The target is a putative bacterial protein of the peroxiredoxin/glutaredoxin family.

Target sequence: MFHSQEGKRVPQVIFHTRQDDQWVDVSTDELFSHKTVIVFSLPGAFTPTCSSSHLPRYNELAGLFAQQGVDSIVCLSVNDAFVMNARKADQHADHIQFIPDGNGEFTRGMGMLVEKAALGFGTRSWRYSMLVRDGVVEKMFIEPDKSGDPFEVSDADTMLCYLAPGCQVQASVSLFTKPGCPFCARAKQMLVERGMPFEEILLGKDATSVSLRAVTGRATVPQVFIGGKHIGGSEELAAFLEQT

Starting nanobody, numbered sequentially along its chain: QVQLVESGGGSVQAGGSLRLSCVASGDTLSIYTMGWFRQAPGKEREGVAALVVSVRIIYYADSVKGRFTVSLDNAKNTVYLQMNSLKPEDTALYYCAALTPEYKRPLRPESYDYWGQGTQVTVSA

Folding the sequences together gives this model.
Amino acid sequence: MFHSQEGKRVPQVIFHTRQDDQWVDVSTDELFSHKTVIVFSLPGAFTPTCSSSHLPRYNELAGLFAQQGVDSIVCLSVNDAFVMNARKADQHADHIQFIPDGNGEFTRGMGMLVEKAALGFGTRSWRYSMLVRDGVVEKMFIEPDKSGDPFEVSDADTMLCYLAPGCQVQASVSLFTKPGCPFCARAKQMLVERGMPFEEILLGKDATSVSLRAVTGRATVPQVFIGGKHIGGSEELAAFLEQT
Amino acid sequence: QVQLVESGGGSVQAGGSLRLSCVASGDTLSIYTMGWFRQAPGKEREGVAALVVSVRIIYYADSVKGRFTVSLDNAKNTVYLQMNSLKPEDTALYYCAALTPEYKRPLRPESYDYWGQGTQVTVSA
Repeated sequence: MFHSQEGKRVPQVIFHTRQDDQWVDVSTDELFSHKTVIVFSLPGAFTPTCSSSHLPRYNELAGLFAQQGVDSIVCLSVNDAFVMNARKADQHADHIQFIPDGNGEFTRGMGMLVEKAALGFGTRSWRYSMLVRDGVVEKMFIEPDKSGDPFEVSDADTMLCYLAPGCQVQASVSLFTKPGCPFCARAKQMLVERGMPFEEILLGKDATSVSLRAVTGRATVPQVFIGGKHIGGSEELAAFLEQT
Repeated sequence: QVQLVESGGGSVQAGGSLRLSCVASGDTLSIYTMGWFRQAPGKEREGVAALVVSVRIIYYADSVKGRFTVSLDNAKNTVYLQMNSLKPEDTALYYCAALTPEYKRPLRPESYDYWGQGTQVTVSA
């Protein structure tokens, strides 16, 4: 069970970073004093969720965060400086400051240490994000305490819409269809009933069955994508819409 | 240069719906944000909704949240404003606007570089 640190000061630690082939110590005061800072923390710098979802969206939205008065965005992980530097380079994350919490001192102070010995990772960070104003935690989004490396609340879109009330993410809906397909008609009707605009990709006109297989691994229609994620056919769409 | 043309305005009874369209032409690839604004007689122009195109983030004014929806058709370079549950207070001249510089406040009229002519929406009690 993880306890929020909202209202409290961030732990006072020294991070041992590697900059331009030199060791450079960075204090929490240097990161947080007189600044509005977003921190997001990852179980590991190269885990699939961090590579494909968590980190890229924070980098993509950096300009919008700046409009909200955010001075910096910090990616923090219980990894050494060499791992963190390699991750920054691999992701081309020009707008994110990567901070190695290699000894886990900051993460311990936040109460976010978890044991990953079964995976051979040792002690790592739980997945969370937070907004810090002048060293004081204003808001934390801590992933629920369940298995499977959940990624439900610590994402960049949730943070942005906290900062900017009235903010919404536009759902990007695409589906592959064929003429005269009853399941395709059903899928489109469900989207219309929910007020969800969509782009129809018509096989034989806009794309081919080869493209469908390449993108989805499936030979049948409809195939629905929401926010870039493959949802599946009409039955999977129905189940998805019931949960939202 | 970006040119914006609004359409879809009209008269409707309270509780009704209208869908506004804004067709962009010219240097449309330079557009970072598309905004909808409105101005009632005797009042200042106010932001209604805005779409940051490249990242698909939408901002709504509190007064329209839950009732209005912004969407984009990239193939037609058209931004829509679906207005549901309309109230007499929504009566105004509605403008489409485009912002080319990055990182400006999306619901502030002074942020925007290009403006359409406006389309009238009238909601009767």

All structures and effects of sequence changes described here are computed predictions rather than measurements.

Is predicted binding worse or better with methionine in place of the binder's Leu51 and aspartate in place of Arg56? Worse, and no reliable pose emerges. In CDR2, Leu51 only grazes the target's Gln170, while Arg56 rests against it and shares a backbone hydrogen bond. Aspartate shortens that side chain and reverses its charge, but either swap could be responsible. The starting nanobody remains the baseline.

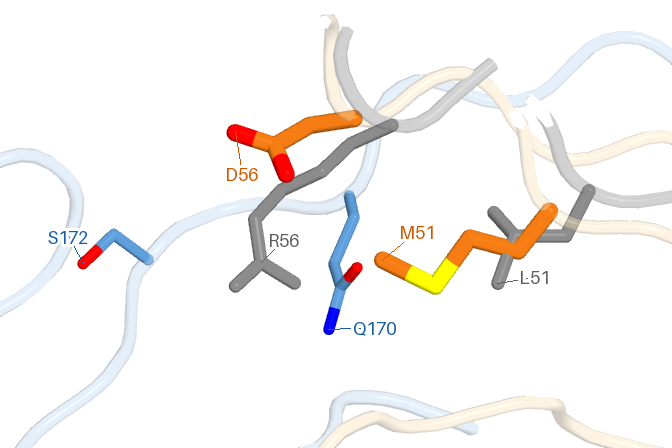
Aspartate at 56 and methionine at 51 near target Gln170 and Ser172, with old side chains gray, new ones orange and target residues blue. Throughout, dashed lines are the polar contacts of just the one model drawn; some don't hold up in repeat predictions, and the text doesn't count them.

With tyrosine in place of Val52, serine in place of Arg56 and tyrosine in place of Ile57, does predicted binding go down? Yes, sharply, leaving no dependable pose. Val52 touches the target's Leu64, and Ile57 nestles among its Leu64, Leu160, Cys167 and Val169. Two large rings may crowd this greasy patch, though losing Arg56 could also contribute.

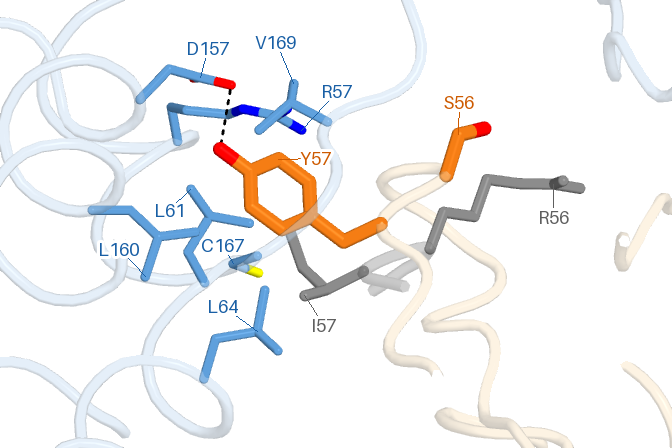
Tyrosine at 57 and serine at 56, with target Leu64, Leu160, Cys167 and Val169.

What do isoleucine in place of Tyr59 and arginine in place of Lys104 do to the modelled complex? They weaken it greatly, and the placement becomes uncertain. Tyr59 lies against the target's Cys167, and the backbone of Lys104, in CDR3, bonds to its Gln67. Arginine keeps the charge, so the lost ring is a plausible but unproven cause.

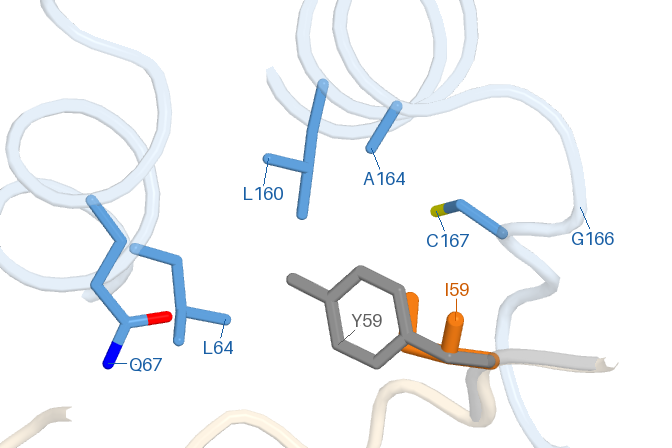
Isoleucine at 59, laid onto the earlier pose, near target Gly166 and Cys167.

Is predicted binding worse or better with only threonine in place of Ile57? Far worse, with no trustworthy pose. Threonine is branched like isoleucine but smaller and polar, so it probably covers the target's hydrophobic patch poorly and brings a hydroxyl among the leucines.

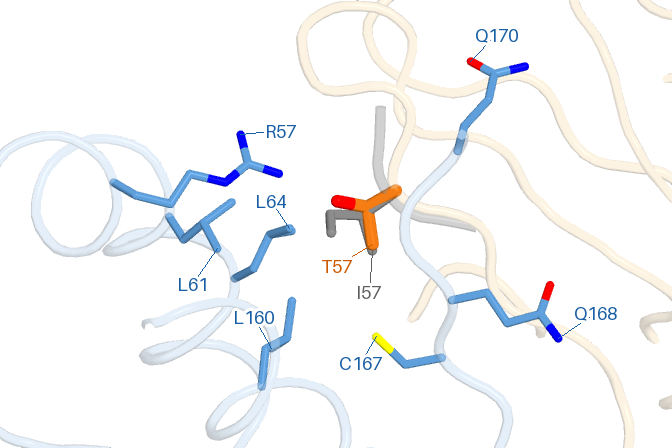
Threonine at 57, laid onto the earlier pose, near target Leu61, Leu64 and Leu160.

Does predicted binding fall with isoleucine in place of Val52, phenylalanine in place of Tyr59 and isoleucine in place of Tyr103? No, it rises. Ile52 keeps the contact with the target's Leu64, Phe59 reaches Ala164 as well as Cys167, and Ile103 in CDR3 touches Gln67 as well as Gly63. Snugger nonpolar packing may explain this shared gain. All three swaps enter the baseline.

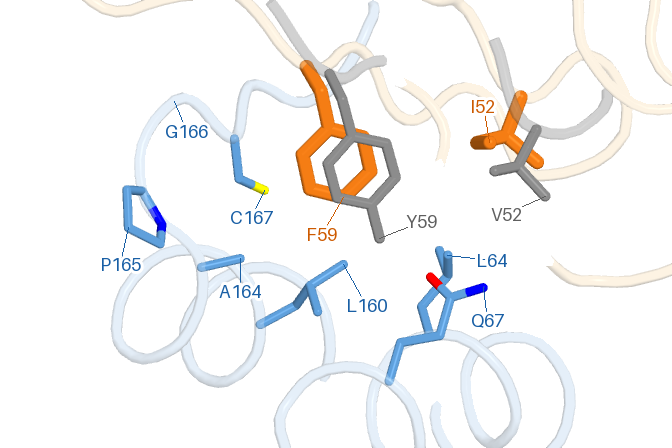
Phenylalanine at 59 and isoleucine at 52, with target Leu64, Ala164 and Cys167.

What do leucine in place of Ile57, glycine in place of Ile103 and asparagine in place of Ser111 do to the complex's predicted strength? They reduce it steeply, and no convincing pose remains. Leucine changes the shape presented to the target's Leu64, Leu160 and Val169, while glycine removes the side chain facing Gly63 and Gln67. Ser111 has no stable contact, making the other two swaps likelier causes.

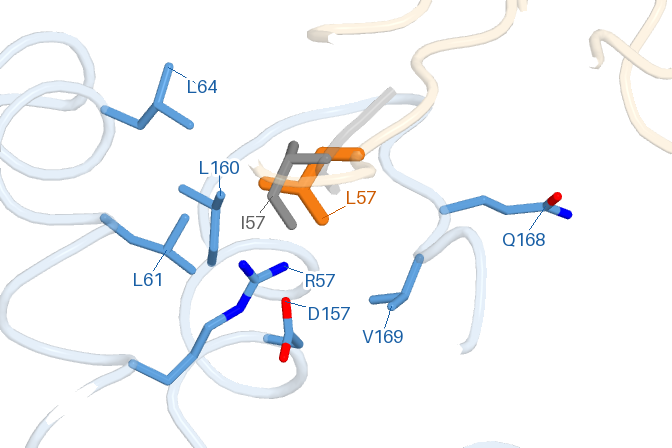
Leucine at 57, with target Leu64, Leu160 and Val169.

Is predicted binding worse or better with threonine in place of Lys104 and tyrosine in place of Arg105? Neither; it is about the same. Thr104 still hydrogen-bonds to the target's Gln67, and the backbone of Tyr105 bonds to it too, where Arg105 only brushed it. These positive charges seem dispensable, but the baseline stays.

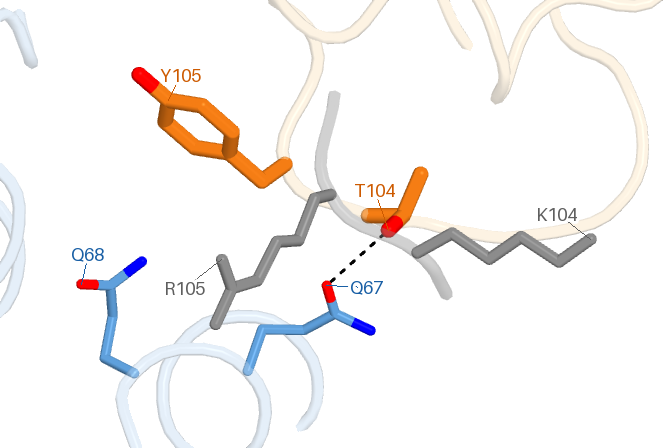
Threonine at 104 and tyrosine at 105 beside target Gln67 and Gln68.

With tyrosine in place of Ile58, does predicted binding go down? No, it goes up. Both versions of this CDR2 residue pair with the backbone of the target's Gln168 and lean on Gln170, but the neighbours adjust. Ile57 trades the target's Leu64 and Val169 for Leu61, Phe59 gains Gly166, and framework Tyr60 bonds to Gln170 while Arg56 loses its backbone bond there. The broad ring may seat the whole strand better. Tyr58 joins the baseline.

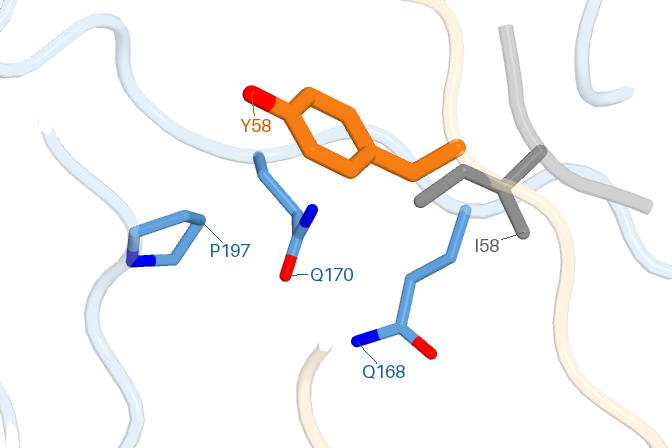
Tyrosine at 58, with target Gln168, Gln170 and Pro197.

What happens to the modelled complex with aspartate in place of Ser54, tryptophan in place of Ile57 and tyrosine in place of Phe59? It weakens greatly and has no reliable pose. Aspartate brings negative charge near the target's Glu60, tryptophan may be too bulky beside Leu61 and Leu160, and tyrosine restores a hydroxyl to the ring facing Gly166 and Cys167. Their effects cannot be separated.

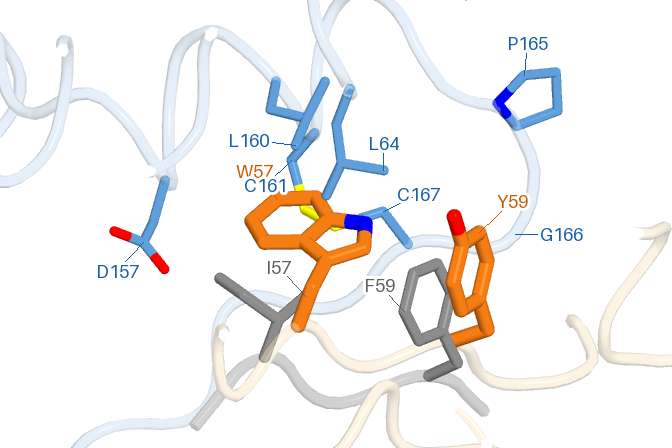
Tryptophan at 57 and tyrosine at 59, with target Leu160, Gly166 and Cys167.

Is predicted binding worse or better with lysine in place of both Tyr58 and Arg105? Far worse. Lys58 keeps the contacts with the target's Gln168 and Gln170 and adds a bond to the backbone of Gly195, while position 105 still only skims Gln67. Yet the binder shifts, and its framework Tyr60, Thr69 and Ser71 lose contacts with Gln170, Gly195 and Pro197 respectively. One new bond apparently cannot repay that.

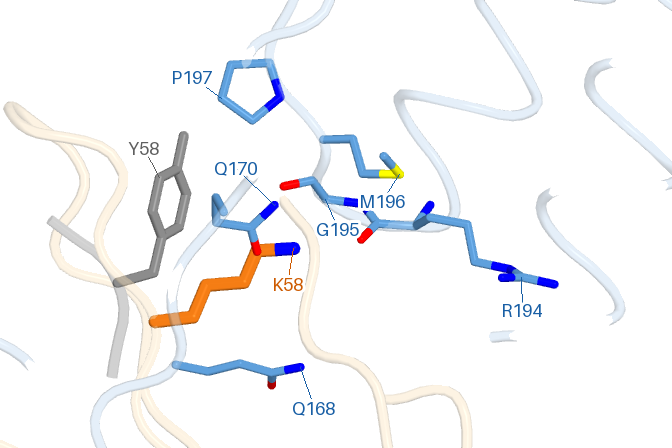
Lysine at 58, with target Gln168, Gln170 and Gly195.

Does predicted binding drop with lysine in place of Ser54? No, it stays roughly level. Like serine, lysine hardly reaches the target's Glu60, so no salt bridge forms at this edge of CDR2. The binder's Thr69 loses its bond to Gly195 at little apparent cost, and Ser54 is retained.

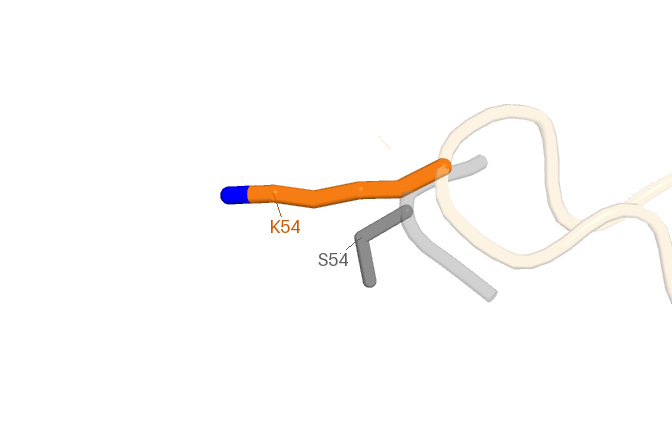
Lysine at 54, with no target residue close enough to draw.

What does glycine in place of Tyr58 do to the modelled complex? It weakens it. The backbone bond to the target's Gln168 survives, but no side chain remains to lie on Gln170. Although Arg56 regains its bond there, Ile57 leaves the target's Leu61 and Phe59 leaves Gly166, suggesting that the ring helps position its neighbours.

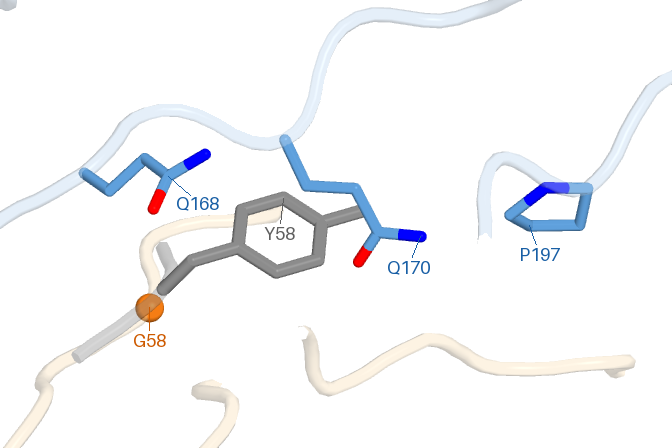
Glycine at 58, with target Gln168, Gln170 and Pro197.

Is predicted binding worse or better with glutamine in place of Tyr58? Worse. Glutamine keeps the backbone pairing and touches the target's Gln168 and Gln170, yet the same contacts with Leu61 and Gly166 disappear, along with the bond from the binder's Tyr60 to Gln170. A flexible chain seems a poor substitute for a flat ring.

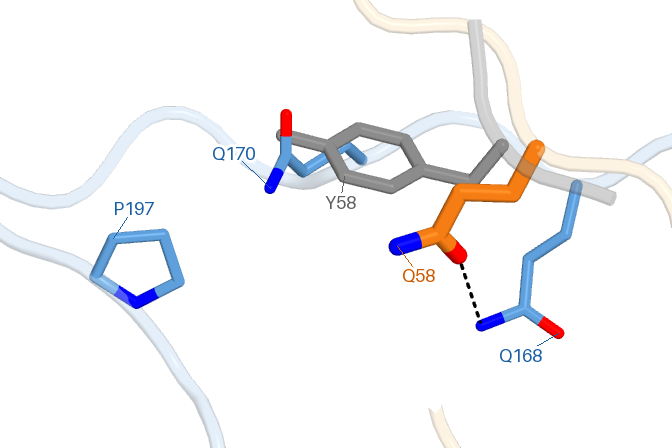
Glutamine at 58, with target Gln168, Gln170 and Pro197.

With threonine in place of Tyr58, does predicted binding go down? Yes, a long way. Threonine adds a second bond to the backbone of the target's Gln168 but stops packing on Gln170. The binder moves and loses the same neighbouring contacts as with glutamine. Again, seating appears to matter more than an extra hydrogen bond.

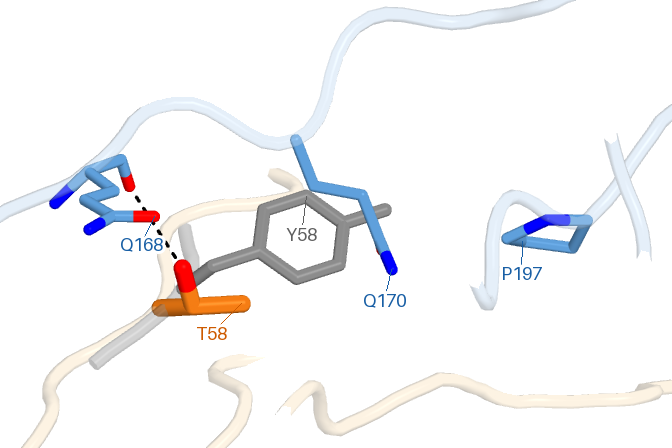
Threonine at 58, with target Gln168, Gln170 and Pro197.

What do alanine in place of Leu99 and aspartate in place of Arg105 do to the modelled complex? They strengthen it. Neither new CDR3 residue steadily touches the target, and Arg105's faint contact with its Gln67 is gone, as are the binder's contacts with Gly63 and Gly195. The contacts do not explain the gain, which might come from loop shape or charge. Both swaps enter the baseline.

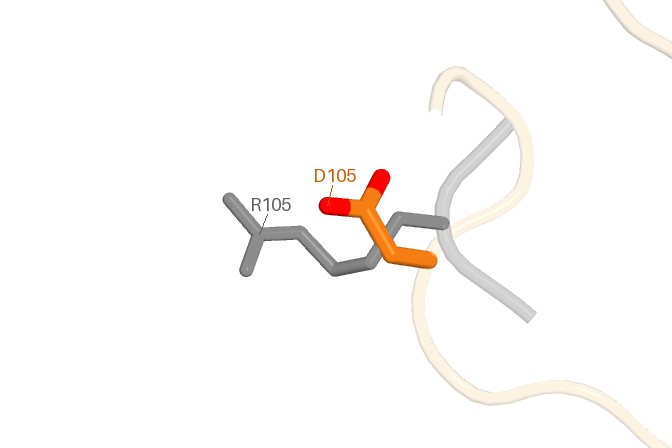
Aspartate at 105, with no target residue close enough to draw.

Is predicted binding worse or better with valine in place of Ser54, methionine in place of Ile57 and valine in place of Tyr58? Far worse, without a credible pose. Position 54 is peripheral, so the likelier causes are flexible methionine facing the target's Leu61 and Leu160, and small valine replacing the ring over Gln170.

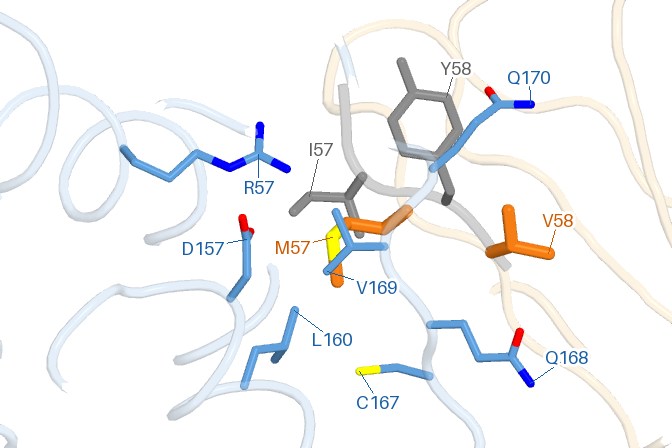
Methionine at 57 and valine at 58, with target Leu160, Gln168 and Gln170.

Does predicted binding fall with leucine in place of Ile57 and isoleucine in place of Tyr58? Yes, steeply. Leu57 keeps the target's Leu61 but exchanges Leu160 for Val169, while Ile58 holds Gln168 and Gln170. The binder shifts, restoring Arg56's contacts with Gln170 but separating Phe59 from Gly166 and Thr69 from Pro197, and breaking Tyr60's bond to Gln170. Hydrophobicity alone seems insufficient for this pair.

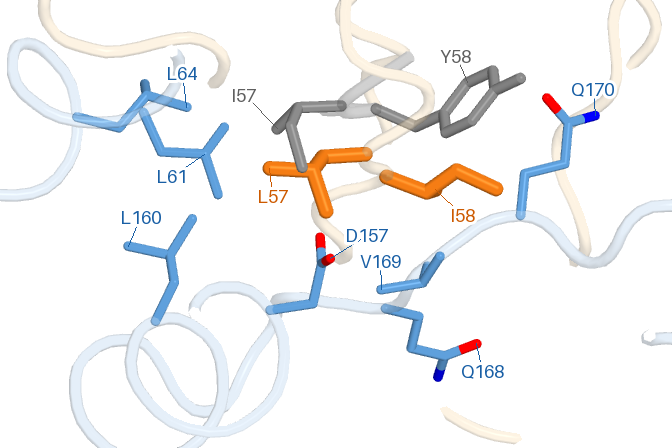
Leucine at 57 and isoleucine at 58, with target Leu61, Leu160, Val169 and Gln170.

The best design overall carries Ile52, Tyr58, Phe59, Ala99, Ile103 and Asp105. It is predicted to bind far better than the starting nanobody, with a confidently modelled interface.

Final sequence: QVQLVESGGGSVQAGGSLRLSCVASGDTLSIYTMGWFRQAPGKEREGVAALIVSVRIYFYADSVKGRFTVSLDNAKNTVYLQMNSLKPEDTALYYCAAATPEIKDPLRPESYDYWGQGTQVTVSA

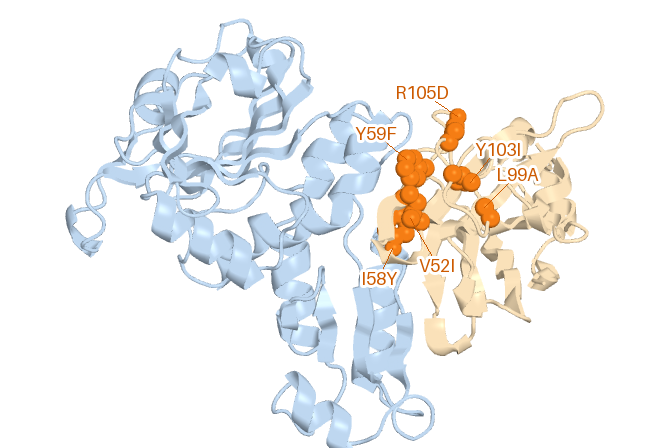
The final complex, with the target pale blue, the binder pale orange and the changed side chains as orange spheres.

The predictions favor a binder that grips this target through CDR2 and the adjoining framework. Branched hydrophobic residues cover the target's helices, with Ile52 on Leu64, Val55 on Glu60 and Leu61, and Ile57 on Leu61 and Leu160. The backbones of Tyr58 and Tyr60 pair with the target's Gln168 and Gly166. Tyrosine is the preferred side chain at 58, lying on Gln170, and every improved design has phenylalanine at 59, against Cys167. Framework Thr69 and Ser71 extend the contact to the target's Pro197.

The predictions argue against replacing Ile57, since every design that does so fares far worse, and against small or flexible residues at 58, even when they add a hydrogen bond. Positions 54, 104 and 105 appear more tolerant. Like charges remain close together, the binder's Asp73 near the target's Glu199 and its Lys76 near Lys205, and whether relieving them would help is untested.